Interviewer: The target is acylphosphatase from Mycolicibacterium sphagni.

Target sequence: MAGPDVRLTAWVHGHVQGVGFRWWMRSRALELGLTGYASNQADGRVLVVAQGSRPDCERLLALLEGGAAPGHVVTVVADWSAAGEPLRGFVEK

Starting binder sequence: SEEEEFVRDMRNLLILAREEGTDAARDAKNYLVNKYGTNSDYAKRALEAYKEAVLLYLPEEEHEELIREFEEALEEKRRERLEELEEELQ

Designer: All structures and changes in binding here come from prediction, not measurement.

Interviewer: The first round mutates the binder from R to Q at position 8 and D to L at position 9. Is that a stronger or weaker candidate?

Designer: Weaker, the prediction says. Both mutations remove a charge from the first helix, but neither design has a reliable placement on the target, so contacts offer no explanation.

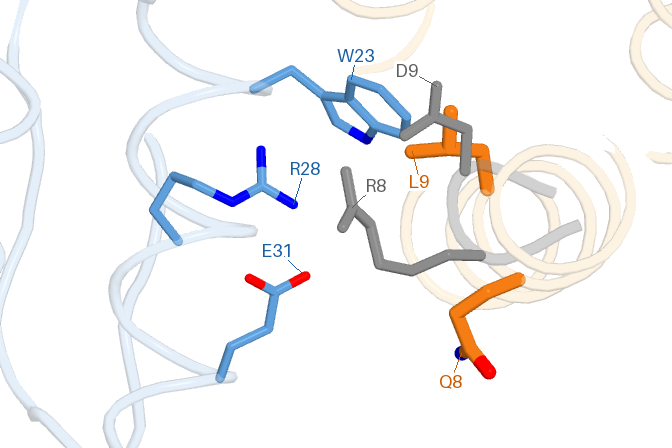
R to Q at position 8 and D to L at position 9 near target W23, R28 and E31, with old side chains gray, new ones orange and target residues blue. Throughout, dashed lines are the polar contacts of just the one model drawn; the text counts only contacts that most of the models share.

Interviewer: With R to K at position 8 and D to L at position 9, is it a weaker or stronger partner?

Designer: Weaker, as modelled. Lysine keeps the positive charge, yet the placement stays uncertain. The starting design remains the best design so far.

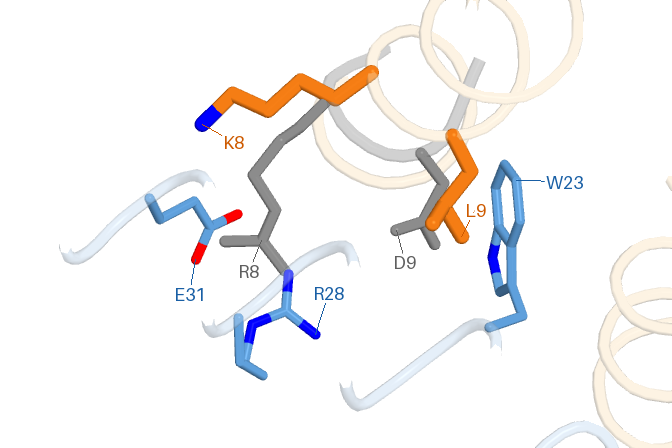
R to K at position 8 and D to L at position 9, with target W23, R28 and E31.

Interviewer: Take E to D at position 19. Does binding drop?

Designer: No, predicted binding climbs, and this becomes the best design so far. The binder now has a credible placement, though the shorter loop residue makes no consistent contact with the target, leaving the reason unclear.

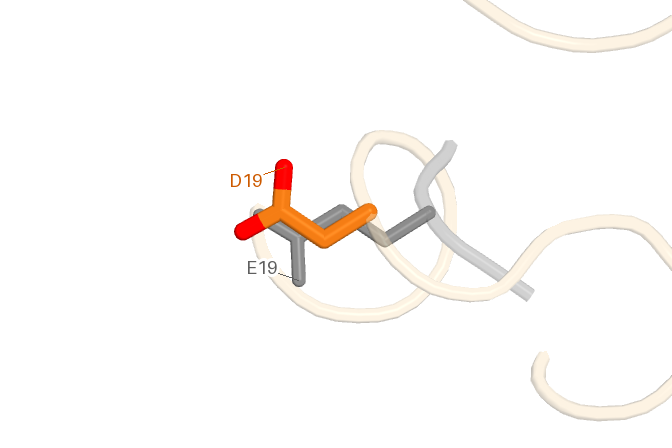
E to D at position 19, with no target residue close enough to draw.

Interviewer: Is binding preserved with A to I at position 28?

Designer: No, it's predicted to fall sharply. The binder's A28, in the second helix, rests against target W23, and with isoleucine the placement becomes unreliable. There may be room for little more than a methyl group, so alanine stays.

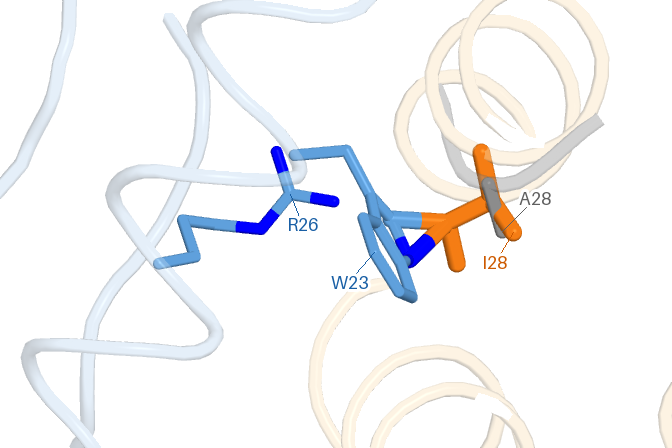
A to I at position 28, with target W23 and R26.

Interviewer: What happens with D to Y at position 23 and Y to F at position 31?

Designer: Predicted binding goes far down, with no dependable fit. The binder loses D23's potential repulsion with target E92, but also the hydroxyl of Y31, which nestles against target G20, W23, W24 and P70. Either mutation could be responsible, and neither is kept.

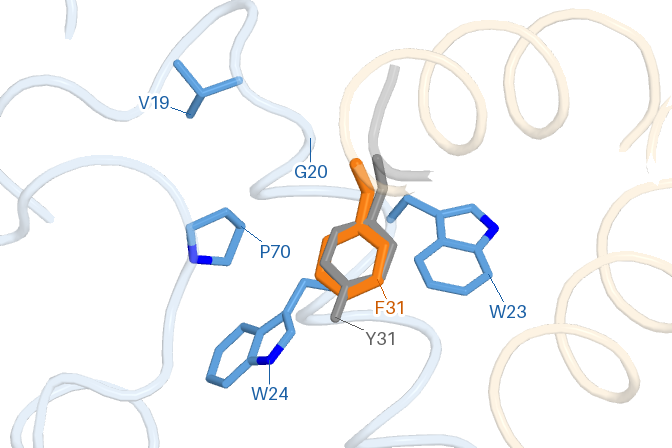
Y to F at position 31, with target V19, G20, W23, W24 and P70.

Interviewer: Does R to L at position 8 make a stronger or weaker candidate?

Designer: Weaker in the prediction, and its position on the target is uncertain. The binder's R8 forms a salt bridge with target E31, which leucine cannot. That attraction seems to outweigh the nearby positive charge of target R28, and arginine stays.

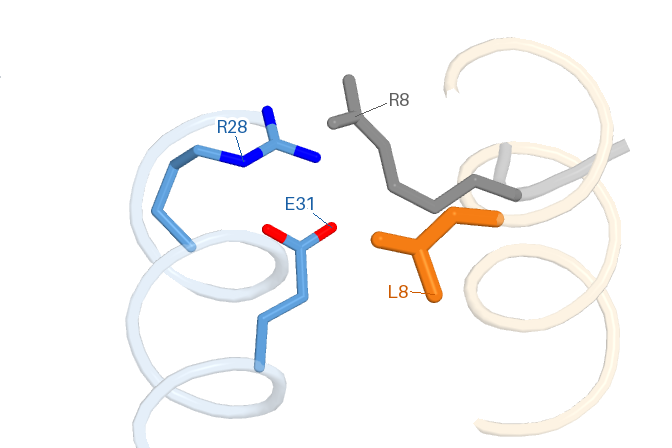
R to L at position 8, with target R28 and E31.

Interviewer: And R to N at position 8 with A to M at position 28: a weaker or stronger partner?

Designer: Much weaker, by prediction, so both are dropped. No trustworthy arrangement emerges. Asparagine gives up the charge pairing with target E31, while methionine may crowd target W23; their effects can't be separated.

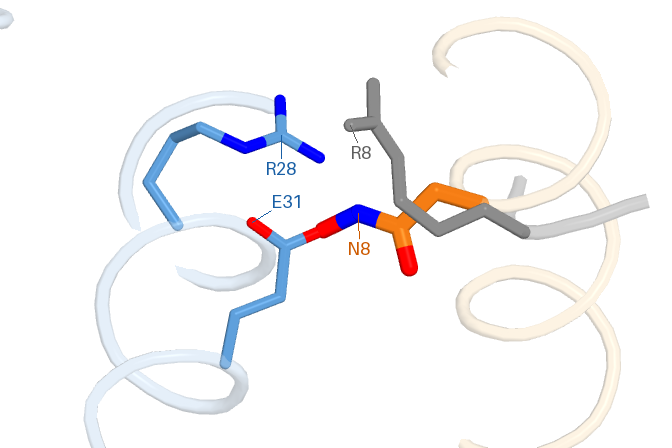
R to N at position 8, with target R28 and E31.

Interviewer: Judge Y to H at position 31. Does binding drop?

Designer: Yes, computed binding drops steeply and the placement becomes doubtful. Histidine's smaller, more polar ring probably fills the patch around target W23, W24 and P70 poorly. Tyrosine stays.

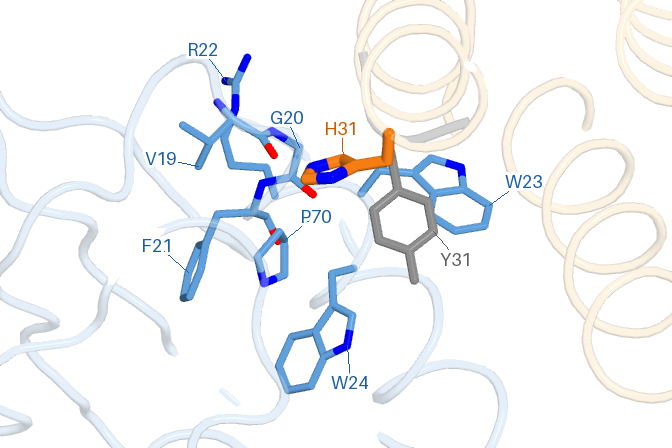
Y to H at position 31, laid onto the earlier design's pose, with target V19, G20, F21, R22, W23, W24 and P70.

Interviewer: Does binding survive L to I at position 13 with A to M at position 28?

Designer: It's predicted to be reduced, with no settled fit, and neither is kept. The binder's L13 only grazes target W23, and A28 lies against that same ring. Crowding at 28 is again plausible, but isn't isolated.

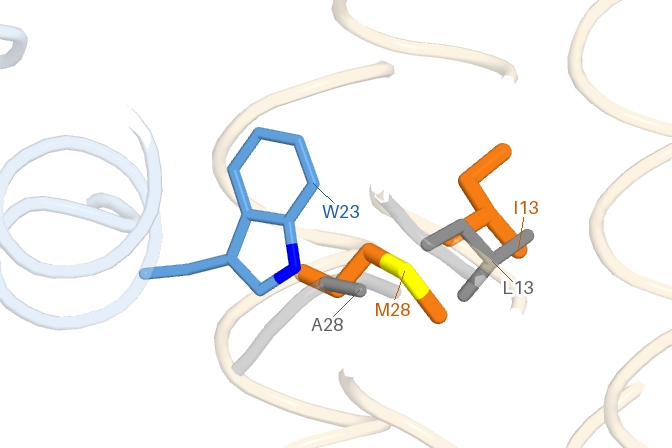
L to I at position 13 and A to M at position 28, with target W23.

Interviewer: What about D to H at position 9 and D to E at position 23?

Designer: Binding likely goes down a long way, and the modelled placement is unreliable. Histidine puts a ring where the binder's D9 meets target W23, while glutamate extends a negative charge already near target E92. Either might hurt, and both are discarded.

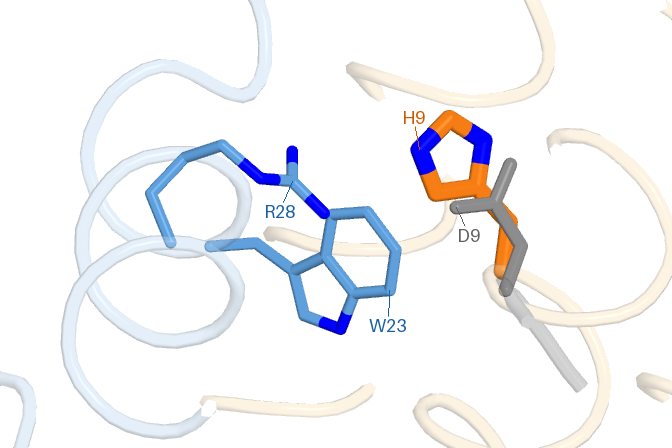
D to H at position 9, with target W23 and R28.

Interviewer: Would G to S at position 21 be a stronger or weaker candidate?

Designer: Far stronger in the prediction, making it the best design so far. Neither residue holds a steady contact with the target, but the surroundings shift. The binder's D19 replaces E20 in a salt bridge with target R26, L16's backbone hydrogen-bonds to that arginine, and N12 meets target S27. Binder A24 and D27 lose their packing against target R26 and R22, respectively. Serine is less flexible than glycine and may favor a better loop shape.

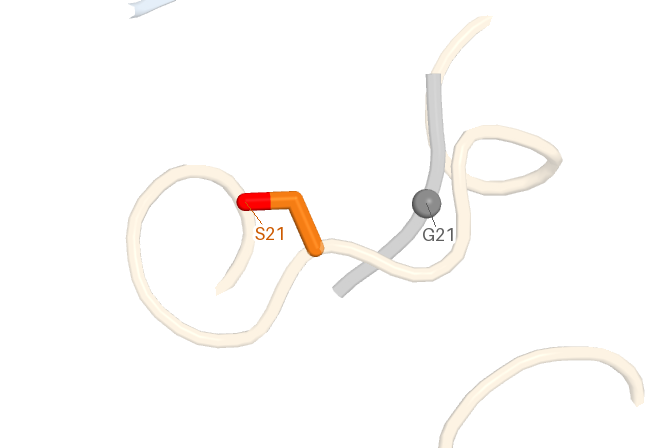
G to S at position 21, with no target residue close enough to draw.

Interviewer: Is R to N at position 8, on its own, a weaker or stronger partner?

Designer: Far weaker, as computed, so it's set aside. Asparagine hydrogen-bonds to target E31, but the salt bridge is gone, and a new one between binder D27 and target R22 doesn't compensate. Arginine's reach and charge both seem useful.

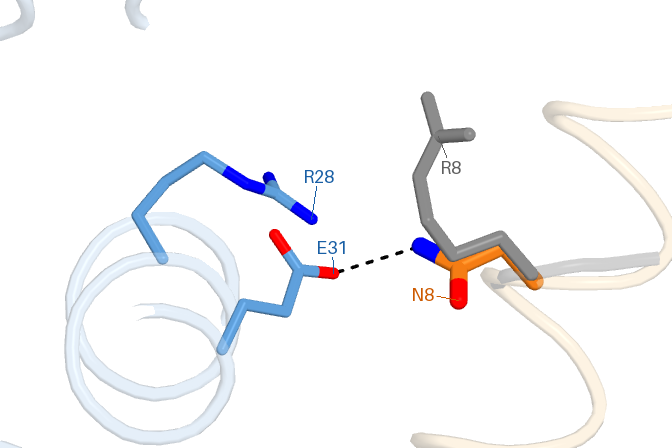
R to N at position 8, with target R28 and E31.

Interviewer: With N to T at position 12 and D to G at position 27, does binding drop?

Designer: Yes, heavily in the prediction, and neither carries forward. The binder's N12 hydrogen-bonds to target E31 and touches S27 and L30; threonine meets W23 instead. Binder D27 hydrogen-bonds to the backbone of target R22 and W23, whereas glycine merely brushes the surface. Packing by binder R8, L13 and I15 goes too, so the damage may have several sources.

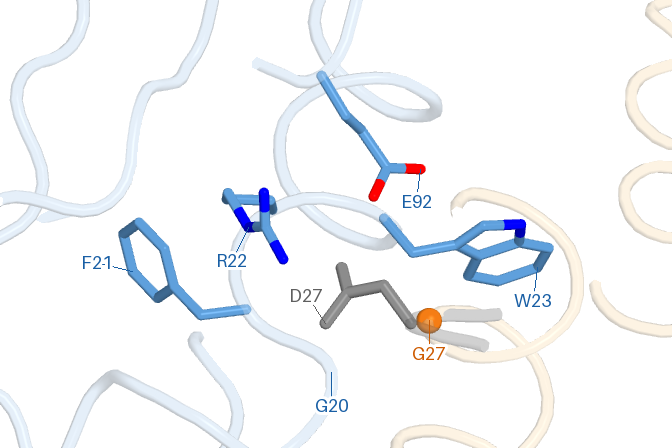
D to G at position 27, with target G20, F21, R22, W23 and E92.

Interviewer: Is binding preserved with A to F at position 28 and N to E at position 30?

Designer: No, the predicted loss is large, with no convincing placement, so both go. Phenylalanine adds bulk beside target W23. The binder's N30 hydrogen-bonds to the backbone of target G18 and touches V19, and glutamate lacks its amide donor. Both explanations are plausible.

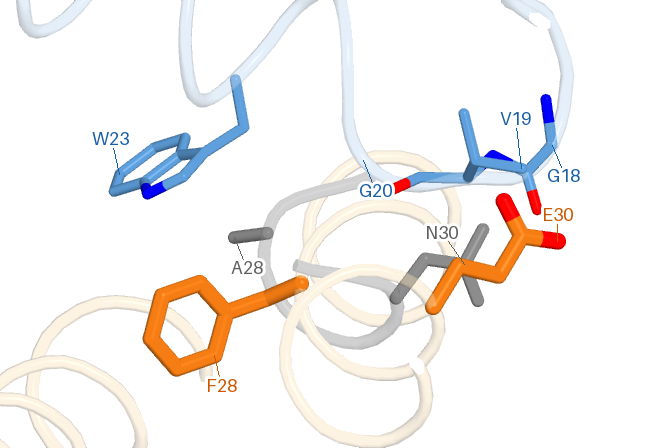
A to F at position 28 and N to E at position 30, with target G18, V19, G20 and W23.

Interviewer: What happens with L to I at position 16 and N to K at position 34?

Designer: Expected binding plunges and the fit becomes uncertain, so neither stays. The binder's L16 lies against target W23, R26 and L30, where isoleucine's earlier branching may fit badly. Lysine may also forfeit the hydrogen bond from binder N34 to target V19's backbone.

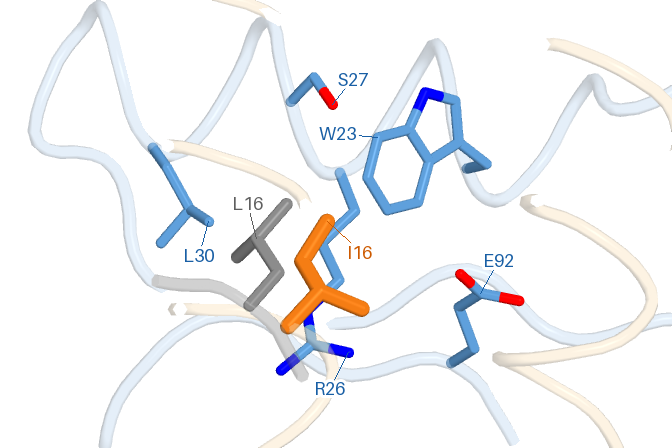
L to I at position 16, with target W23, R26, S27, L30 and E92.

Interviewer: Stronger or weaker with N to S at position 12 and Y to N at position 31?

Designer: Much weaker in the model, with no secure placement, and both are dropped. Serine may fall short of target E31, and asparagine removes the ring beside target W23 and W24. Their shares of the loss are unknown.

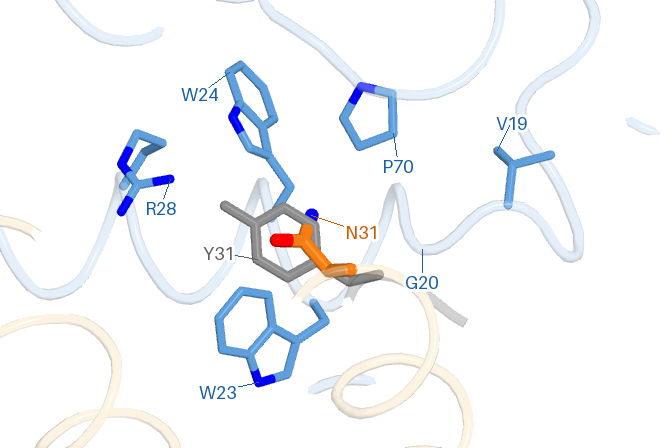
Y to N at position 31, with target V19, G20, W23, W24, R28 and P70.

Interviewer: Do R to P at position 18 and L to E at position 89 give a weaker or stronger partner?

Designer: Stronger, by prediction, and this is now the best design so far. The binder's R18 has no steady contact, whereas P18's backbone hydrogen-bonds to target R26. Binder D9 and N12 gain packing against target W23, L16 shifts from W23 toward E31, and N12 and I15 leave target L30. Proline may stiffen the loop, and position 89 makes no lasting contact either way, but the gain belongs to the pair.

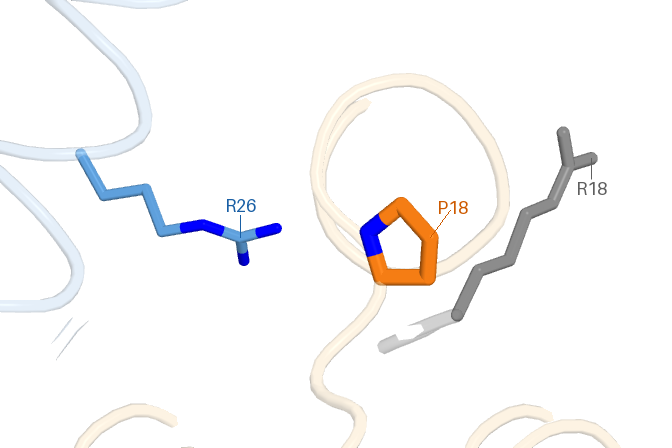
R to P at position 18, with the old binder laid onto the new pose and target R26 drawn.

Interviewer: Judge D to V at position 9. Does binding drop?

Designer: Yes, predicted binding drops sharply, so aspartate stays. Valine still touches target W23, but binder A17 and P18 lose their backbone hydrogen bonds to target R26. Binder L16 gains one while leaving target E31. A greasier residue beside tryptophan sounds attractive, yet it seems to shift the fit unfavorably.

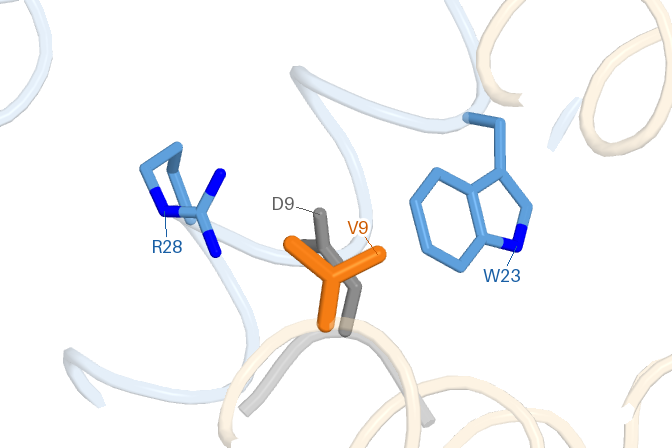
D to V at position 9, with target W23 and R28.

Interviewer: Is binding preserved with D to R at position 23 and N to Q at position 30?

Designer: No, it's greatly reduced in the prediction, and neither is kept. The binder's D23 by now forms a salt bridge with target R22; arginine touches R22 and K93 but brings like charges together. Glutamine retains contact with target V19 but loses the hydrogen bond to G18. Binder D27 also loses its bond to target R22's backbone. Both mutations probably contribute.

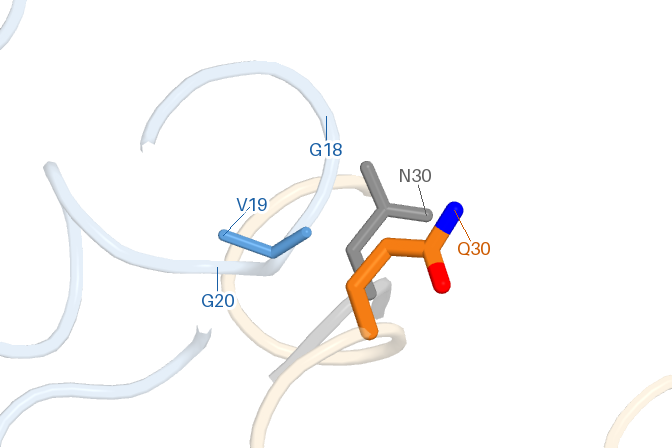
N to Q at position 30, with target G18, V19 and G20.

Interviewer: Which design is best overall?

Designer: The one combining E to D at position 19, G to S at position 21, R to P at position 18 and L to E at position 89. It's predicted to bind far better than the start, with a confidently modelled interface.

Its sequence is: SEEEEFVRDMRNLLILAPDESTDAARDAKNYLVNKYGTNSDYAKRALEAYKEAVLLYLPEEEHEELIREFEEALEEKRRERLEELEEEEQ

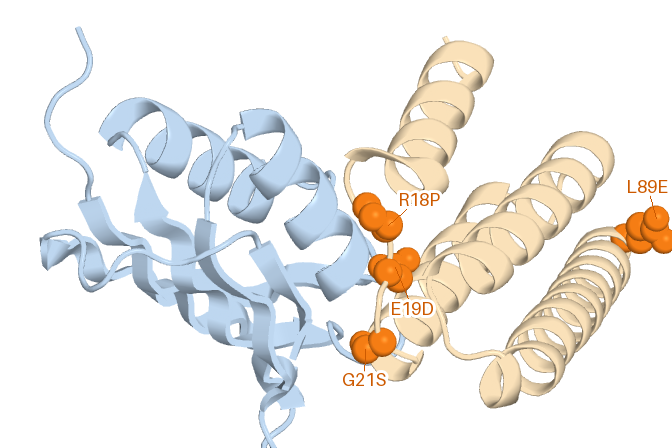
The whole final complex, with the target pale blue, the binder pale orange and side chains that differ from the start as orange spheres.

Interviewer: What does this target want from a binder?

Designer: The predictions favor a close fit around target W23, from binder D9, N12, L13, a small A28 and an aromatic Y31, with L16 against target L30 and E31. They favor complementary charges: binder R8 for target E31, D19 for target R26, and D23 and D27 for target R22. Short amides at binder positions 12 and 30 supply hydrogen bonds to target E31 and G18, while the loop, with P18 and S21, offers backbone atoms at 17 and 18 to target R26.

They argue against bulk at binder position 28, a smaller polar residue at 31, losing the charge at 8 or putting valine at 9. Positive charge at 23 and glycine at 27 also look unfavorable, though each appears only alongside another mutation.